The target was a Cro/C1-type HTH DNA-binding domain-containing protein from Filimonas zeae.

Target sequence: MITEPPFSTAKKLIDSGHIQNIKDLLDTVPKTRLARAMKTAPERFNKLIENPPLFTFEDAYKIADLIGVDERTLVLIIHEEKVRQQQFKEKAQKTKTKK

Starting binder, an 86-residue minibinder: SRYTNKFKKLVNKTAKELKKINKEPKLIRALERNRKKALRDVKKIKDDKVFAREAIKLLFKLASALNLHENHDVIMSAVDEVDAMV

In silico complex, binder last:
Amino acid sequence: MITEPPFSTAKKLIDSGHIQNIKDLLDTVPKTRLARAMKTAPERFNKLIENPPLFTFEDAYKIADLIGVDERTLVLIIHEEKVRQQQFKEKAQKTKTKK
Amino acid sequence: SRYTNKFKKLVNKTAKELKKINKEPKLIRALERNRKKALRDVKKIKDDKVFAREAIKLLFKLASALNLHENHDVIMSAVDEVDAMV
């Protein structure tokens, strides 16, 4: 567990329900800081963010350990990111097809 | 811990279920390494009060190489069994 900002801030915001998806997490913990702490290549981490189904249980476990939150909470956050991206794609398609 | 043997049975059952989903030889080999490690590591959990929390970590480590979304239901079912165990 990293006990210093921005990781400690992320823990508080997850525990209070203010971080509910990966986009919210990245608004608090910069992408490059998180990828470095996970020891994950930045290009691989970008692919995970862009396509949440690519996350493994190891990826979830690593993030949960770094922040100090329950692994189940991290699984939910990753799932909500998938949902968020699907909803965004559906809205973009509807805007495209409307007159 | 008094839950150790019950958890060992759950690990072996869960690994068997994961092998039905993940057929690639590389993933099968990773599952077997991880299964054996989980069976060793569960013996290190001495405090019954933290058993569920620590055992759930071992289940995530068992599945560590696997895609979360494809294997979610198997692992979360096993997590629920750990919670019911204690």
């Amino acid at each position: 567990m990293i006990t210093e900002p921005p990781f400690s801030t992320a823990k508080k915001l997850i525990d209070s329900g203010h971080i509910q998806n990966i986009k919210d997490l990245l608004d608090t913990v910069p992408k490059t800081r998180l990828a470095r702490a996970m020891k994950t290549a930045p290009e691989r981490f970008n692919k995970l963010i862009e396509n949440p189904p690519l996350f493994t249980f190891e990826d979830a476990y690593k993030i949960a350990d770094l922040i100090g939150v329950d692994e189940r909470t991290l699984v939910l956050i990753i799932h909500e990111e998938k949902v968020r991206q699907q909803q965004f794609k559906e809205k973009a398609q509807k805007t495209k097809t409307k007159k | 811990s008094r839950y150790t043997n019950k958890f060992k049975k759950l690990v072996n059952k869960t690994a068997k279920e994961l092998k039905k989903i993940n057929k690639e030889p590389k993933l099968i080999r990773a599952l077997e390494r991880n299964r054996k490690k989980a069976l060793r590591d569960v013996k290190k959990i001495k405090d019954d009060k933290v058993f569920a929390r620590e055992a759930i970590k071992l289940l995530f480590k068992l599945a560590s190489a696997l895609n979360l979304h494809e294997n979610h239901d198997v692992i979360m079912s096993a997590v629920d069994e750990v919670d019911a165990m204690v």

The site centred on target F57, which was surrounded by binder F60 and A63 from helix 3, L66, L68 and N71 from the following loop, and I75 from helix 4. The backbone of binder S64, L66 and L68 hydrogen-bonded to that of target E58, F57 and F55, respectively. Further along helix 4, binder M76, V79 and D83 met target R72.

All structures and binding effects described here were computed, not measured. Each design was built on and compared with the best one so far, called the baseline.

## Design 1: K57->E and A63->T

In helix 3, binder K57 grazed target E71, and A63 rested against target F57. Scored against the target, the variant showed a large predicted loss in affinity. No reliable complex emerged. Glutamate may have been repelled by target E71, or the branched threonine may have crowded target F57; the pair could not separate these effects.

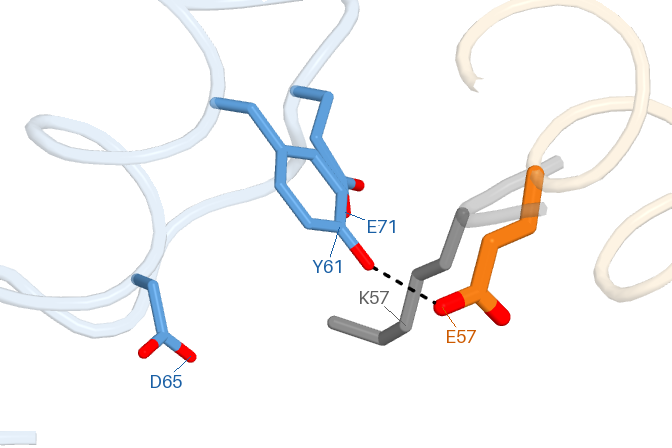
K57->E near target Y61, D65 and E71, with the old side chain in gray, the new one in orange and target residues in blue. Only one of the repeated predictions is pictured each time, with dashes for its possible hydrogen bonds; the description keeps to bonds found in a majority of the models.

## Design 2: A63->F

The methyl group of binder A63 lay against target F57. The mutation appeared highly detrimental to predicted binding, and the binder could not be placed with confidence. A second aromatic ring probably did not fit in a space that alanine already filled.

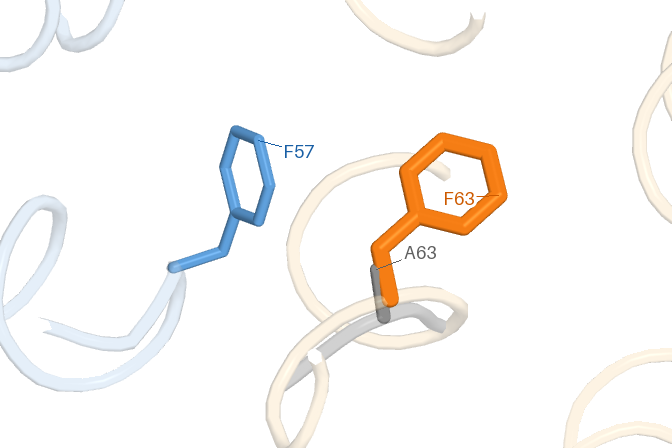
A63->F beside target F57.

## Design 3: F60->M and M76->K

Binder F60 contacted target F57, E71 and V75, while M76 in helix 4 leaned on target R72. Much weaker binding was computed for the pair, with no dependable binding mode. Methionine lacks the flat face of phenylalanine, and lysine would bring a positive charge near target R72. Either could have been responsible.

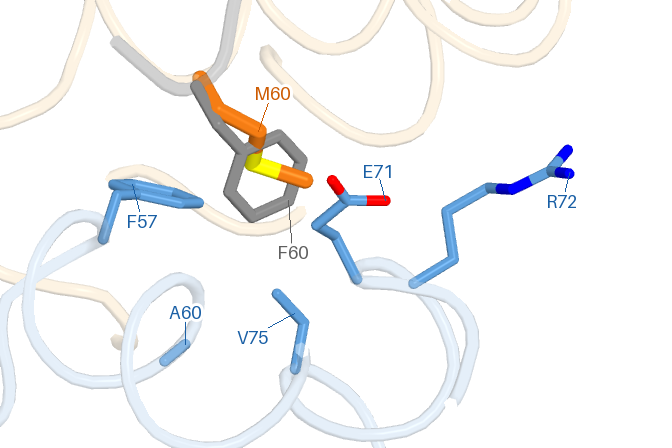
F60->M among target F57, A60, E71, R72 and V75.

## Design 4: A65->G and L66->D

In the loop, binder A65 brushed target T56, and L66 made a backbone hydrogen bond with target F57. With these mutations, the binder's modelled hold on the target loosened sharply. The arrangement of the complex became uncertain. Glycine's flexibility, or a charge in place of leucine, may have unsettled the loop that presented the backbone bonds.

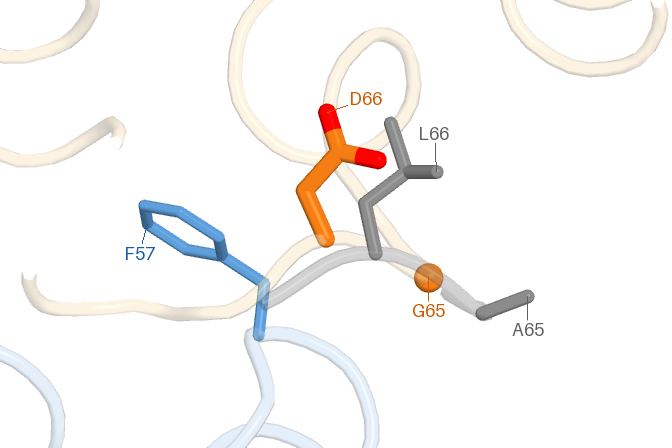
L66->D and A65->G, with target F57.

## Design 5: V79->Y

Binder V79 sat in helix 4 against target R72. Following the mutation, the target was expected to be bound less well than by the baseline. Tyrosine still touched target R72, and binder F60 gained contact with target Y61, but binder M76 lost its contact with target R72. The larger ring may have nudged the arginine away from M76.

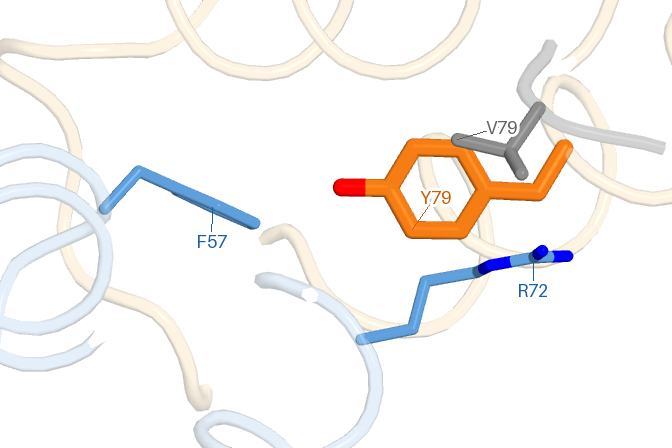
V79->Y with target F57 and R72.

## Design 6: A63->L and L68->F

Binder A63 touched target F57. Binder L68 nestled among target F55, T56, F57 and I78, with a backbone hydrogen bond to F55. The variant scored a large loss in predicted affinity and gave no trustworthy structure of the complex. Both mutations added bulk around target F57, so crowding was plausible, though neither could be blamed alone.

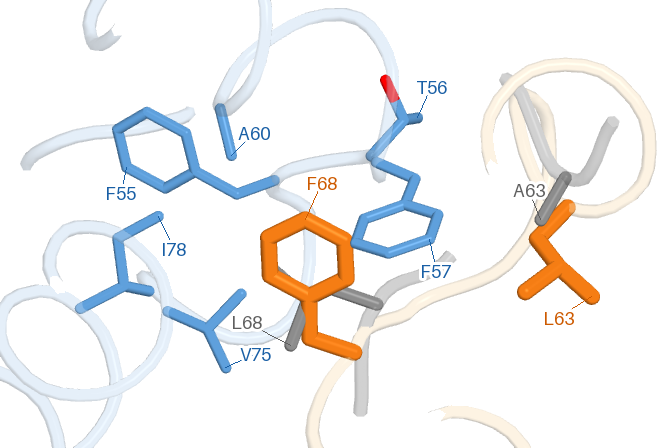
L68->F and A63->L, with target F55, T56, F57, A60, V75 and I78.

## Design 7: K61->M

Binder K61, in helix 3, lay along target Y61. The mutation appeared detrimental to binding in the prediction. Methionine kept no consistent contact with the target. Lysine can offer an aromatic ring both an aliphatic stem and a positive charge, and the charge may have helped keep it there.

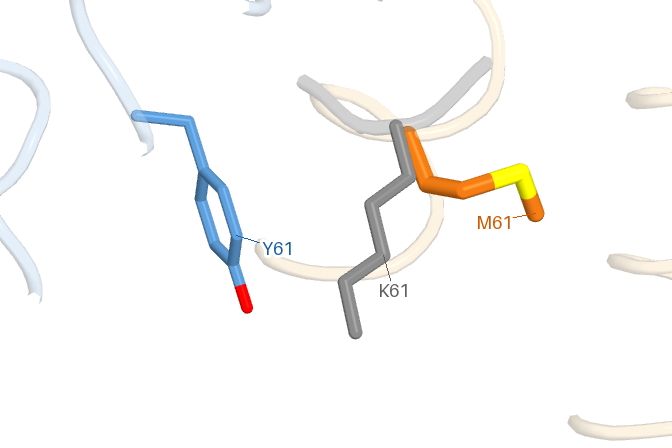
K61->M beside target Y61.

## Design 8: L68->Q

Binder L68 filled the largely nonpolar patch formed by target F55, T56, F57 and I78. Far weaker binding was computed for the mutant. Glutamine kept the backbone bond to target F55 and touched target T56, F57, V75 and I78, while binder F60 picked up target R72. The position thus stayed occupied, and the likely cost was burying a polar amide without a partner.

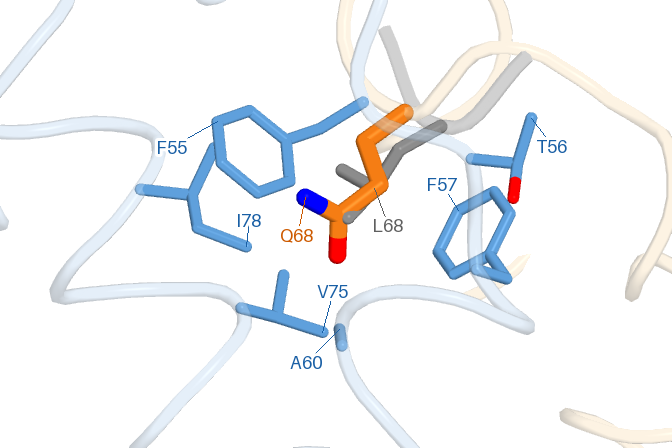
L68->Q among target F55, T56, F57, A60, V75 and I78.

## Design 9: K57->R and I75->Y

Binder K57 only skimmed target E71, and I75 in helix 4 pressed against target F57. With both mutations, the predicted hold on the target loosened greatly. Each new residue kept its predecessor's contact. Binder F60 gained target Y61, but binder K61 lost that tyrosine and S64 no longer lay snugly against target E58. Added bulk may have shifted the binder, although neither mutation was isolated.

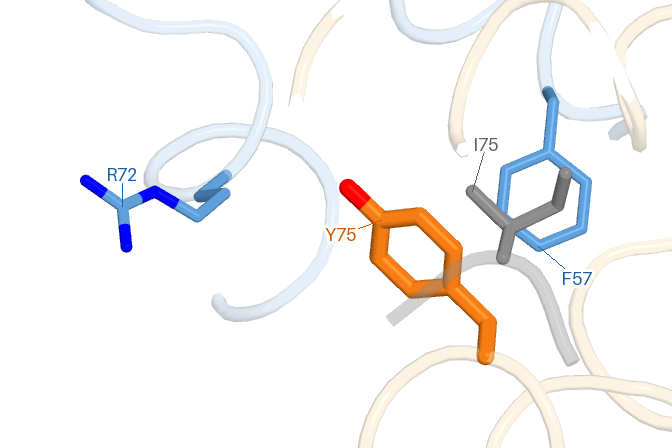
I75->Y with target F57 and R72.

## Design 10: L66->S

Binder L66 engaged the target through its backbone hydrogen bond to F57. After the mutation, the target was predicted to be bound far worse than by the baseline, and no well-defined complex was obtained. Serine has the same backbone groups, so the leucine side chain probably mattered indirectly, by holding the loop in shape.

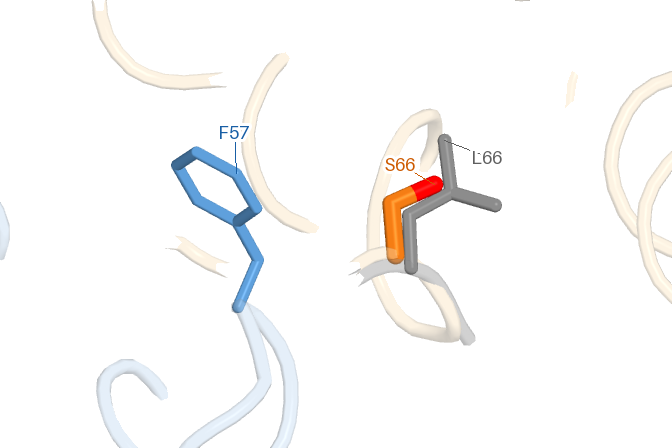
L66->S near target F57.

## Design 11: D83->F

Binder D83, near the end of helix 4, formed a salt bridge with target R72. The variant registered a large loss in computed affinity, and its placement on the target was unreliable. The mutation both removed a charge pair and introduced a bulky ring, and this design alone could not tell which mattered.

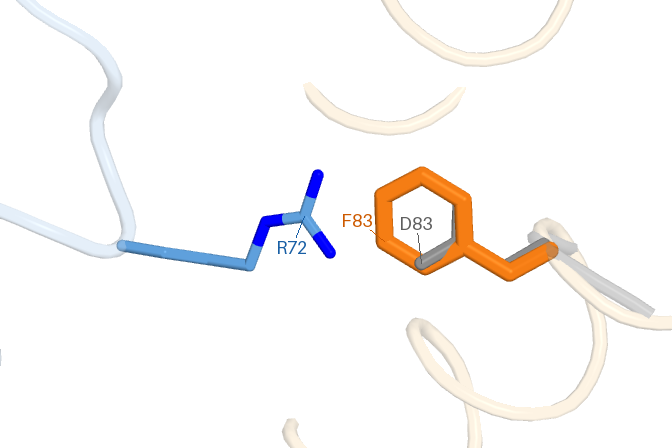
D83->F laid onto the earlier design's pose, with target R72.

## Design 12: D83->V

The same salt-bridging aspartate, opposite target R72, was replaced by valine. The mutation appeared beneficial to predicted binding. Valine hardly reached target R72, but binder F60 gained contact with target Y61, and binder N67 hydrogen-bonded to the backbone of target P53. The salt bridge was evidently dispensable, which pointed to bulk as the problem with phenylalanine. Releasing it may have let the binder settle better elsewhere. D83->V entered the baseline.

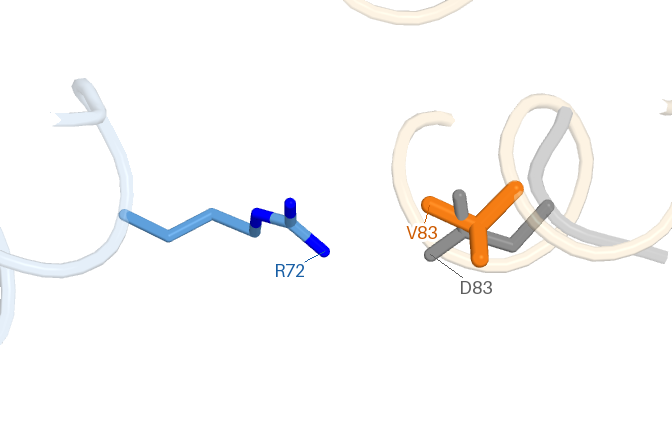
D83->V opposite target R72.

## Design 13: K57->A

In the new baseline, binder K57 formed salt bridges with target D65 and E71. Much weaker binding was computed for the alanine variant. The short side chain made only glancing contact with target Y61 and E71, and binder F60 lost target Y61. This acidic patch seemed to need a partner with enough reach and a polar tip.

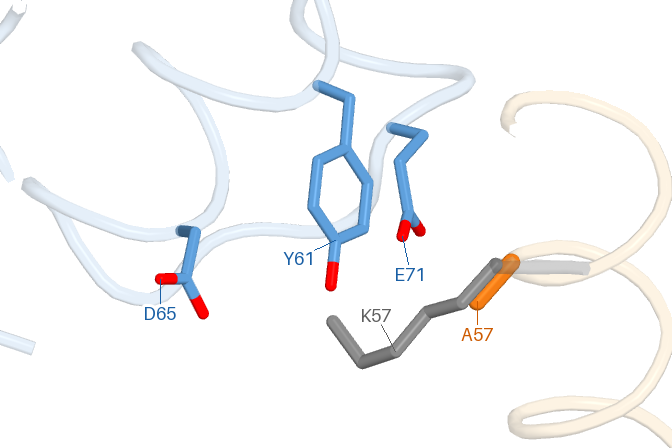
K57->A facing target Y61, D65 and E71.

## Design 14: A63->G and L68->K

Binder A63 touched target F57, while L68 now contacted target T56, F57 and V75 and retained its backbone bond to target F55. With the pair, the modelled hold loosened markedly, leaving no credible binding mode. Glycine removed a packing methyl and could have weakened helix 3, while lysine put a charge into a nonpolar patch. Their contributions remained unresolved.

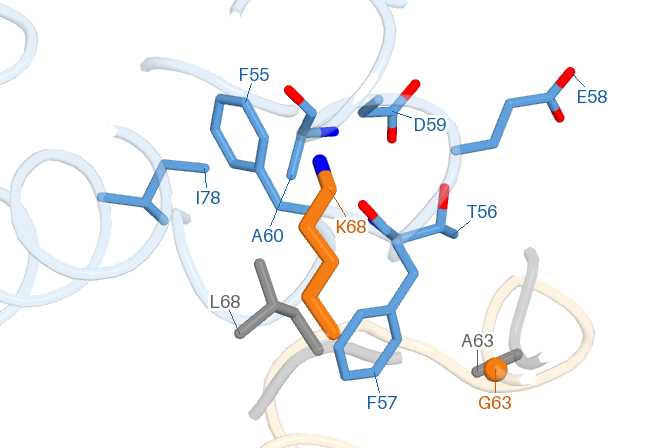
L68->K and A63->G laid onto the earlier design's pose, with target F55, T56, F57, E58, D59, A60 and I78.

## Design 15: I56->L

Binder I56, in helix 3, lay at the fringe of target E71 and R72. Following the mutation, the target was expected to be bound much less well than by the baseline. The complex could not be modelled confidently. Such light contacts did not explain the effect; altered branching may have disturbed the binder's own packing.

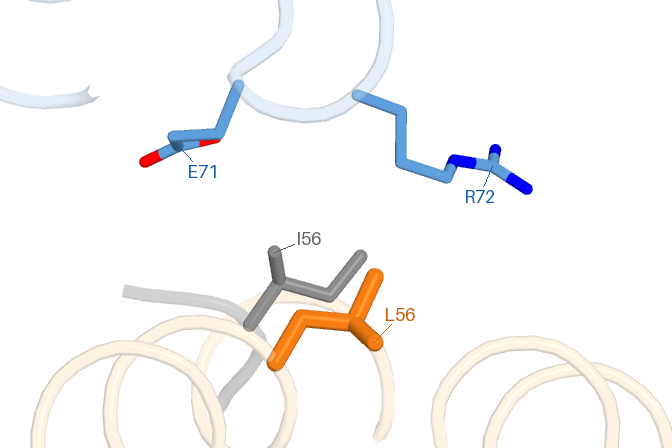
I56->L near target E71 and R72.

## Design 16: K57->H and V83->P

Binder K57 paired with target D65 and E71, and V83 grazed target R72. The variant scored essentially no change in predicted affinity. Histidine lay against target E71 and hydrogen-bonded to it, while proline had no lasting target contact. That hydrogen bond may have stood in for the salt bridges, although opposing effects of the two mutations could have cancelled. The baseline was kept.

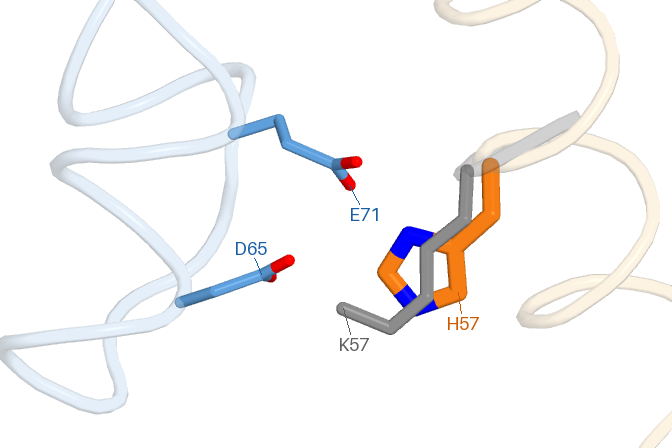
K57->H facing target D65 and E71.

## Design 17: L66->M

Binder L66 supplied the backbone hydrogen bond to target F57. Methionine there appeared detrimental to computed binding. The bond survived, but binder H69 lost a hydrogen bond that it made to target K82 in the baseline. The penalty was milder than with serine, suggesting that a hydrophobic side chain supported the loop and that leucine's shape did so best.

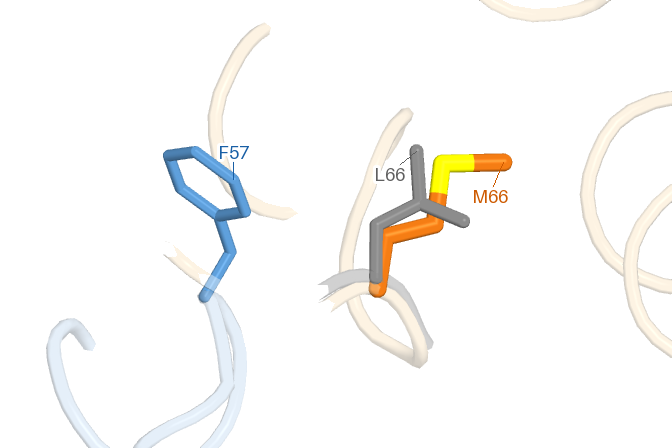
L66->M near target F57.

## Design 18: A65->K and H69->E

In the loop, binder A65 lightly touched target T56, while H69 rested on target P53 and hydrogen-bonded to target K82. Tighter binding was computed for the pair. Binder K65 formed a salt bridge with target E58, and E69 formed one with target K82 while staying against P53. Matching charges at the rim probably helped, though the gain could not be assigned to either mutation. Both were carried forward.

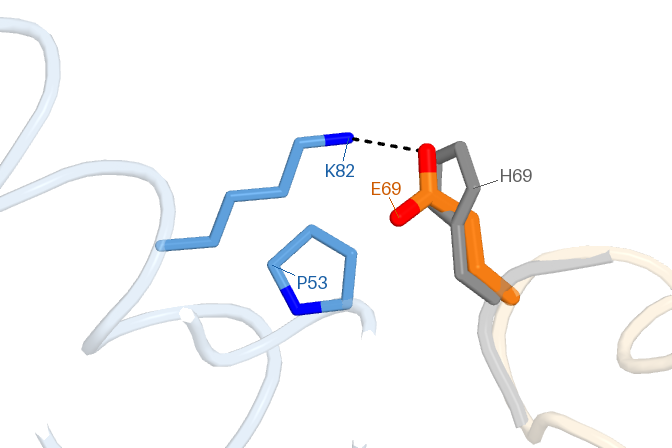
H69->E with target P53 and K82.

## Final design

The best design overall was design 18, which carried A65->K, H69->E and D83->V and was predicted to bind far better than the starting binder, with a confidently modelled interface.

Final sequence: SRYTNKFKKLVNKTAKELKKINKEPKLIRALERNRKKALRDVKKIKDDKVFAREAIKLLFKLASKLNLEENHDVIMSAVDEVVAMV

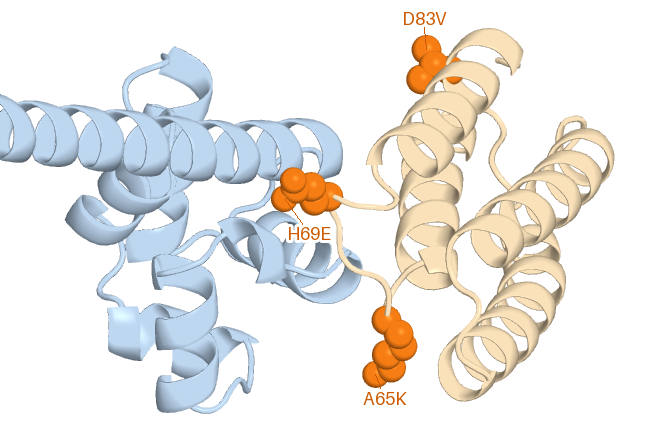
The final complex, with the target in pale blue, the binder in pale orange and side chains that differ from the start as orange spheres.

## What the target wants

The predictions favored a close, nonpolar fit around target F57: a small alanine at binder position 63 and leucine at 68, alongside F60 and I75, whose replacements were tried only in paired mutations. They also favored a loop that matched the backbone of target F55, F57 and E58, apparently supported by binder L66. Binder I56 was best left alone.

At the rim, the predictions favored lysine or possibly histidine at binder 57 for the acidic patch of target D65 and E71, and lysine at 61 for target Y61. Binder K65 and E69 together complemented target E58 and K82. Opposite target R72, compact valines at binder 79 and 83 were preferred, with M76 retained, and a salt bridge was unnecessary.

The changes to avoid, by these predictions, were large rings at binder 63, 79 or 83, polar side chains at 66 or 68, and trimming 57 to alanine.